# Nanobody replacements against an ArnR1-like winged helix protein

The target was an ArnR1-like winged helix-turn-helix domain-containing protein from the TACK group.

Target sequence: MVDAMERRTRYDIYSDILETILRKGVSGITRISYGANLPVDRAKRAVAFLAERCLVKEEEYGGTRGYRLTARGGEFLQALKTVKKYLDSGLEE

Starting nanobody (numbered sequentially along the chain): DVQLQASGGGSVQAGGSLRLSCVASQNIRSFIFMGWYRQVPGSQRERVALIVMDVGLYAGSVEGRFTISRDNAKNSIYLQMNNLKPEDSAVYYCRAVSSSSYWGQGTQVTVSS

Every structure and binding outcome here came from prediction, and nothing was measured.

## Mutant 1

I32→F/L50→M/V55→W altered the starting binder in CDR1 and CDR2. I32 had rested on target T82, L50 on target Y11 and L87, and V55 on target F49, R53 and F76. The combination was predicted to be severely harmful, and the starting design remained the running best. No reliable complex emerged. The bulkier rings may have crowded the interface, but no single replacement could be blamed.

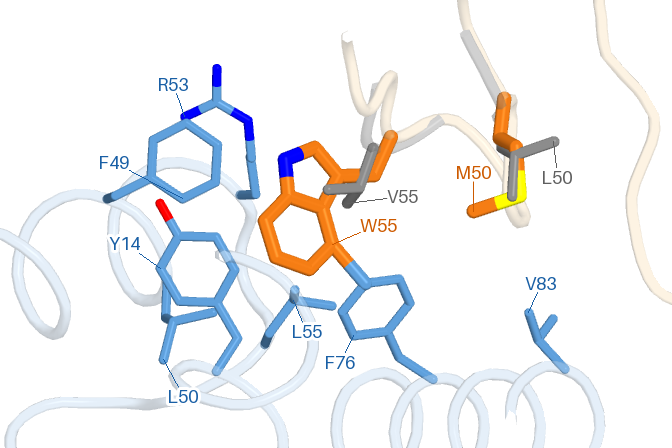
V55→W and L50→M near target Y14, F49, R53 and F76, with old side chains in gray, new ones in orange and target residues in blue. These views use one predicted model apiece and draw its polar contacts as dashes; the discussion ignores those that don't recur across predictions.

## Mutant 2

V55→I added one carbon to the CDR2 side chain lying against target F49, R53 and F76. It was predicted to improve binding and became the running best. I55 kept all three partners and reached target L55, while binder framework residue R47 gained a hydrogen bond to target Y11. The longer branch probably filled this largely nonpolar patch more completely.

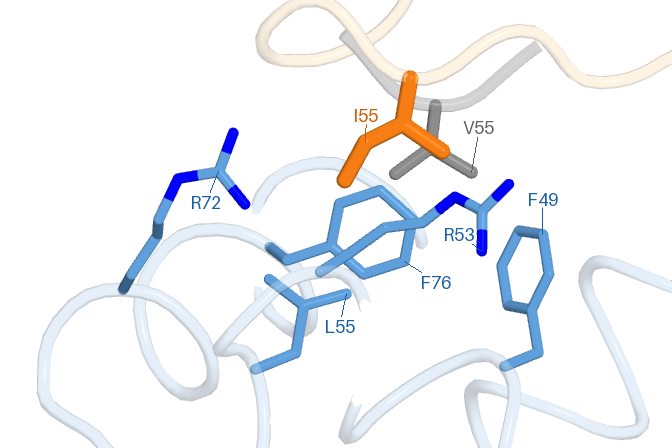
V55→I with target F49, R53, L55 and F76.

## Mutant 3

V97→E/S101→L changed two CDR3 residues that both touched target Y86. The pair was predicted to impair binding and was dropped. E97 still lay against Y86, but L101 only grazed target L91 and E93. Several binder residues gained packing, while R47 lost its hydrogen bond and W103 lost contact with target E92. A carboxylate may have been a poor partner for the tyrosine ring, especially near the target's acidic tail.

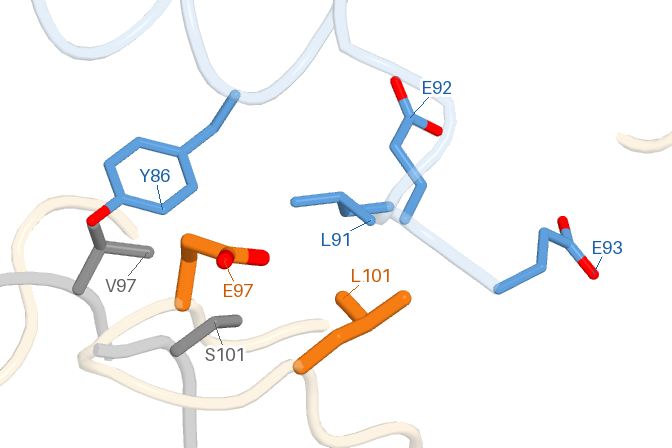
V97→E and S101→L with target Y86, L91, E92 and E93.

## Mutant 4

M53→V/I55→Q/R95→V spanned CDR2 and CDR3. M53 had packed against target R72, E75 and F76, with a backbone hydrogen bond to R72. I55 had occupied the patch around target F49, and R95 had touched target Y86 and formed a salt bridge with target E92. A large loss of binding was predicted, so the running best stood. The binder had no dependable placement. Shortening the methionine, making position 55 polar and removing the charge pair could each have contributed.

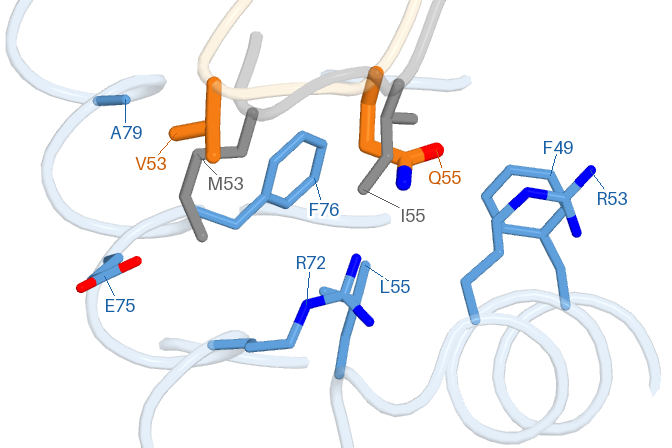
I55→Q and M53→V near target F49, R53, R72, E75 and F76.

## Mutant 5

F33→Y/I55→D added a hydroxyl to the CDR1 ring that met target V83 and Y86, and put an acid in place of the isoleucine contacting target F49, R53, L55 and F76. This mutant was predicted to be very harmful and was discarded. It yielded no credible complex. Although target R53 offered a positive charge, burying aspartate among nonpolar groups probably cost too much; the tyrosine's share was unknown.

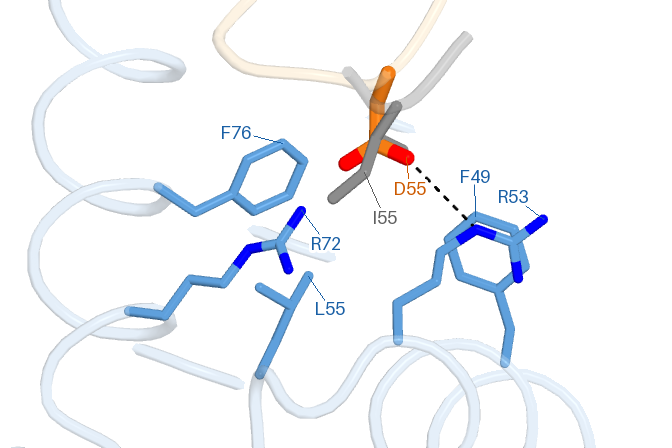
I55→D with target F49, R53, L55 and F76.

## Mutant 6

I55→Q was made alone, at the CDR2 position touching target F49, R53, L55 and F76. It was predicted to impair binding severely, leaving mutant 2 as the running best. Again the binder could not be placed with confidence. This replacement was therefore enough to account for the outcome of mutant 4, probably because an amide gives up water on burial and finds few hydrogen-bond partners in such a patch.

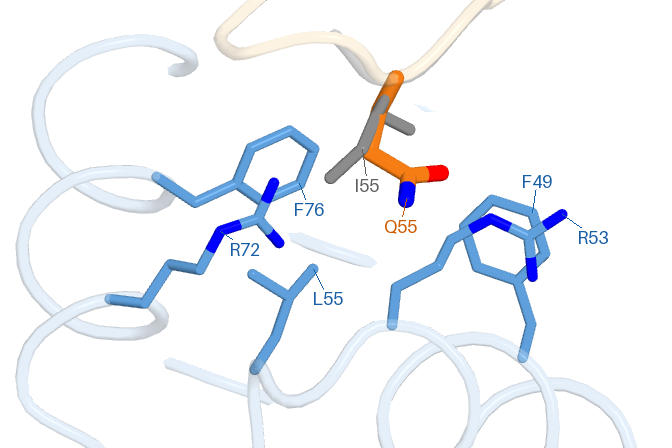
I55→Q laid onto the earlier design's pose, with target F49, R53, L55 and F76.

## Mutant 7

L57→P replaced the CDR2 leucine that leaned on target Y11 and Y14. The prediction was that it impaired binding, and it was not kept. P57 hardly reached target R10, and the binder shifted. New contacts included a salt bridge from binder D54 to target R72, but the R47 and M53 hydrogen bonds disappeared, as did the salt bridge from binder E63 to target R10. Proline restricts the backbone and lacks an amide hydrogen, so it may have distorted the loop.

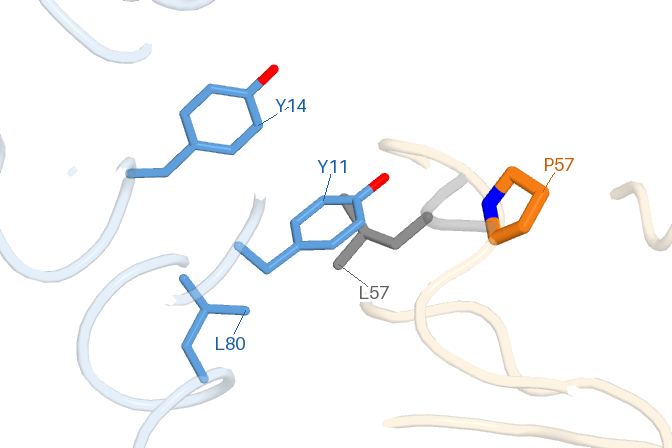
L57→P with target Y11, Y14 and L80.

## Mutant 8

I55→F/V97→F/S101→M enlarged the CDR2 residue in the target's F49 patch and the two CDR3 residues on target Y86. Together they were predicted to be harmful, and the running best was unchanged. F55 retained target R53, L55 and F76 but lost F49. F97 added target T82, while M101 had no consistent partner. The M53 hydrogen bond and some packing on target Y11 and Y14 also vanished, suggesting that the extra bulk unseated CDR2.

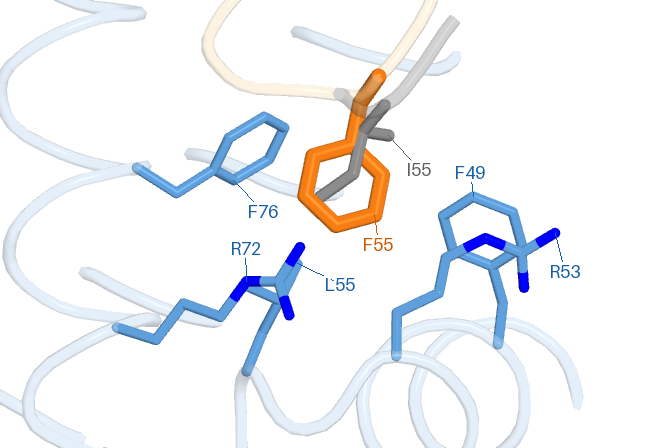
I55→F with target F49, R53, L55 and F76.

## Mutant 9

L50→R/I55→M/L57→V changed three CDR2 residues. L50 had contacted target Y11, I55 the patch around target F49, and L57 target Y11 and Y14. Predicted binding was greatly impaired, and none of the three was retained. No trustworthy pose was found. A charge at 50, an unbranched chain at 55 and a shorter one at 57 were all plausible causes.

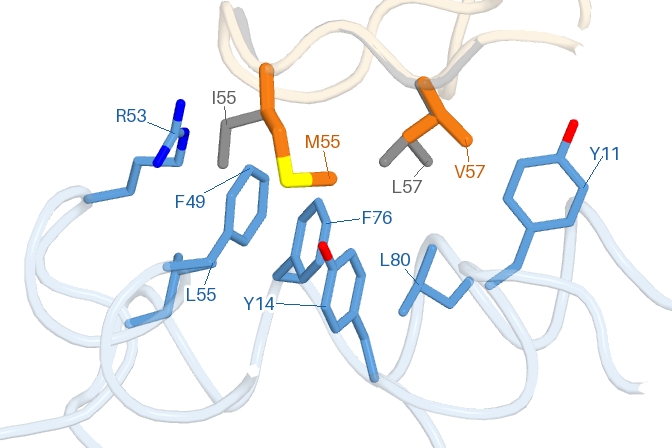
I55→M and L57→V laid onto the earlier design's pose, near target Y11, Y14, F49 and F76.

## Mutant 10

V52→I/L57→N altered CDR2 where V52 had touched target F76 and L57 had touched target Y11 and Y14. The pair was predicted to be helpful and became the running best.

I52 packed against target Y11, F76, A79, L80 and V83. N57 stayed on Y11 and hydrogen-bonded to the target backbone at R10 and Y11. The backbones of binder I52 and I55 also bonded to Y11, although the R47 and M53 hydrogen bonds and the contact with target L55 were lost. Fuller nonpolar packing beside a new polar network probably explained the gain, but the two replacements were not tested separately.

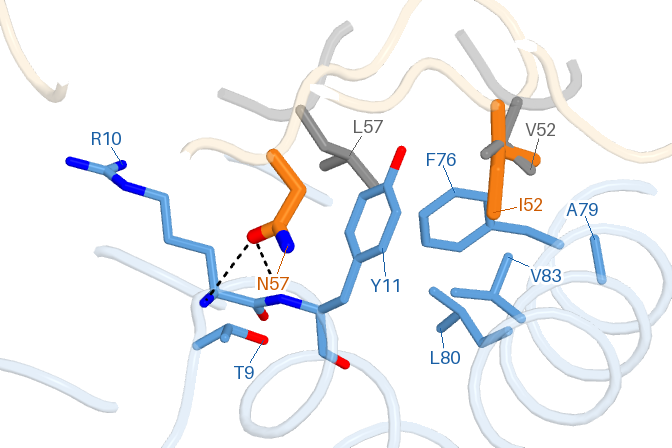
V52→I and L57→N with target R10, Y11, F76, A79, L80 and V83.

## Mutant 11

I51→F/N57→E changed a CDR2 residue that only brushed target Y11, along with the asparagine bonded to the target backbone at R10 and Y11. This was predicted to impair binding, so mutant 10 stayed the running best. F51 remained marginal, while E57 kept the backbone bonds and added target T9. The M53 hydrogen bond returned, but I52 lost target A79 and L80, and R95 lost its salt bridge. Those indirect losses may have outweighed the gains.

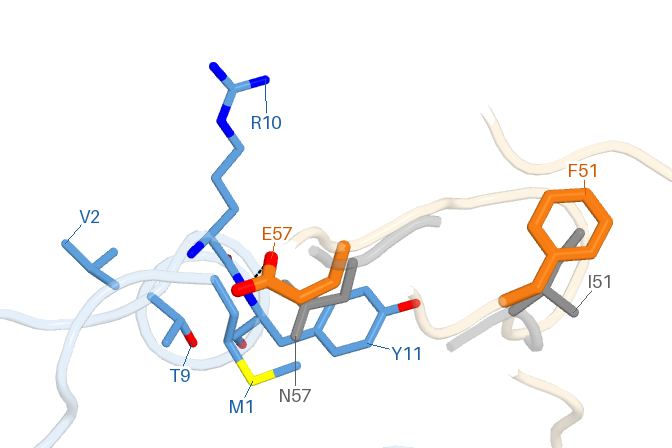
N57→E and I51→F near target T9, R10 and Y11.

## Mutant 12

I28→V/L50→G/V97→L touched all three CDRs. I28 had no stable target contact, L50 had lain against target Y11, and V97 against target Y86. With binding predicted to improve, this mutant became the running best.

V28 remained out of contact and G50 scarcely met Y11, whereas L97 spanned target V83 and Y86. Binder I32 also reached V83, and M53 regained its backbone bond to target R72. Packing was lost between binder F33 and target Y86, binder R47 and target L87, and binder I52 and target A79. Leucine's longer reach may have helped, as may the room freed at 50, but neither was isolated.

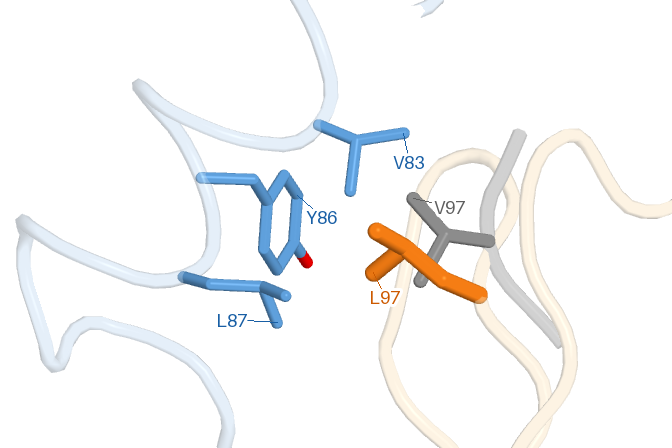
V97→L with target V83, Y86 and L87.

## Mutant 13

S100→R lengthened a CDR3 residue that had only skimmed target Y86. It was predicted to be harmless but brought no clear gain, and was not carried forward. R100 made the same marginal contact, with no salt bridge to the target's acidic tail. The position probably faced mostly solvent.

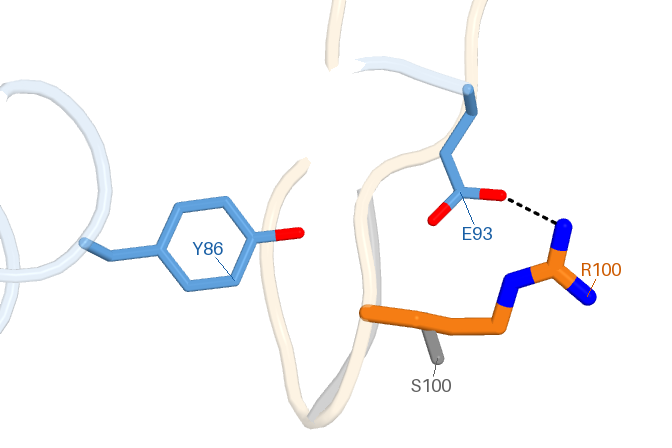
S100→R with target Y86 and E93.

## Mutant 14

I52→N/R95→V/S101→G affected CDR2 and CDR3. I52 had packed on target Y11, F76 and V83, with a backbone bond to Y11. R95 and S101 had both touched target E92, the arginine through a salt bridge. The set was predicted to be strongly harmful and was abandoned. No convincing complex formed. An amide probably suited the nonpolar site at 52 poorly, though weakening the hold on E92 could also have mattered.

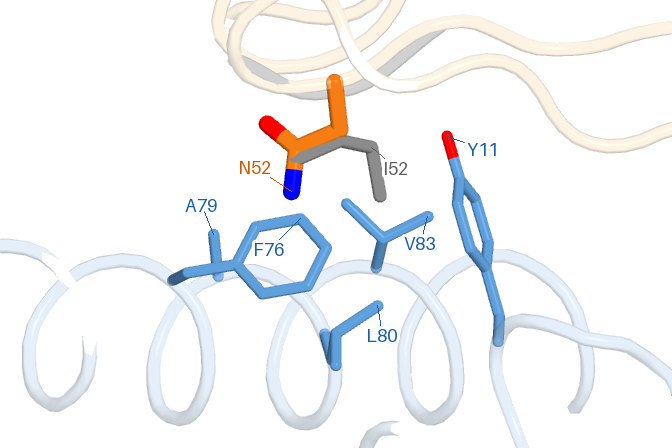
I52→N laid onto the earlier design's pose, with target Y11, F76, A79, L80 and V83.

## Mutant 15

F33→L/I52→E replaced the CDR1 ring on target V83 and the CDR2 isoleucine among target Y11, F76 and V83. These replacements were predicted to impair binding drastically, and the running best held. The binder's position could not be resolved. Burying a charge at 52 seemed the likelier cause, but the loss of the ring could not be excluded.

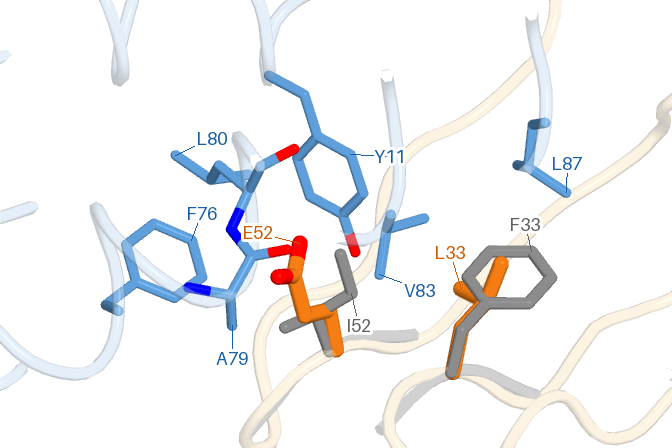
I52→E and F33→L laid onto the earlier design's pose, near target Y11, F76, V83 and L87.

## Mutant 16

G56→E/N57→S changed neighboring CDR2 residues. G56 had lightly touched target Y11, and N57 by then only packed against it. The pair was predicted to be harmful and was set aside. E56 formed a salt bridge with target R53, S57 stayed on Y11, and binder G50 gained a backbone bond to Y11, while R95 lost packing on target E92. These contacts did not readily explain the outcome; the loop may have needed glycine's flexibility.

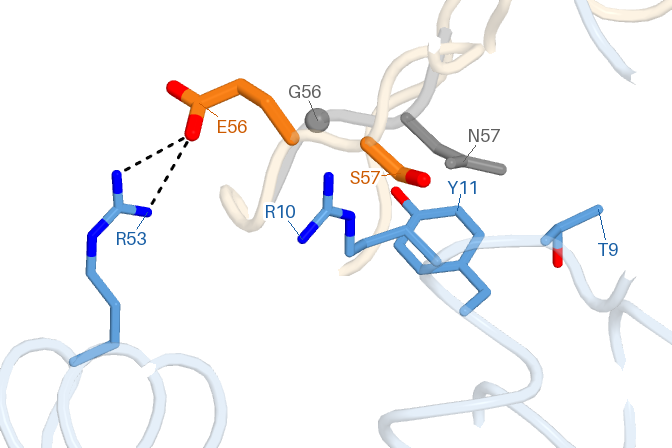
N57→S and G56→E with target T9, R10, Y11 and R53.

## What the predictions favored

Mutant 12 was the best design overall, carrying I28→V/L50→G/V52→I/V55→I/L57→N/V97→L. Its modelled interface was confident, and it was predicted to bind far better than the starting nanobody.

Final sequence: DVQLQASGGGSVQAGGSLRLSCVASQNVRSFIFMGWYRQVPGSQRERVAGIIMDIGNYAGSVEGRFTISRDNAKNSIYLQMNNLKPEDSAVYYCRALSSSSYWGQGTQVTVSS

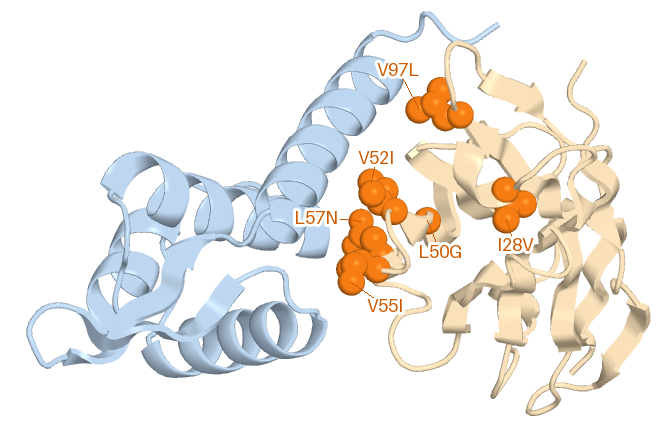
The whole final complex, with the target in pale blue, the binder in pale orange and side chains that differ from the start as orange spheres.

The predictions favored a CDR2 with branched, medium-sized nonpolar side chains at binder positions 52 and 55. I52 packed on target Y11, F76 and V83, and I55 on target Y14, F49, R53 and F76, with both backbones bonded to Y11. Between them, M53 covered target R72, E75 and F76. Small glycine at 50 and polar asparagine at 57 were compatible with this arrangement.

Around that core, the favored design kept nonpolar residues on the helix bearing target V83: binder I32 and F33 from CDR1, and L97 from CDR3, which also met target Y86. Binder E63 and R95 supplied complementary charges to target R10 and E92.

The predictions disfavored glutamine at 55 and proline at 57, each tested alone. Combined replacements also argued, less directly, against polar or acidic residues at 52, an acid or aromatic ring at 55, and removal of R95. Adding a salt bridge was not in itself enough to improve predicted binding.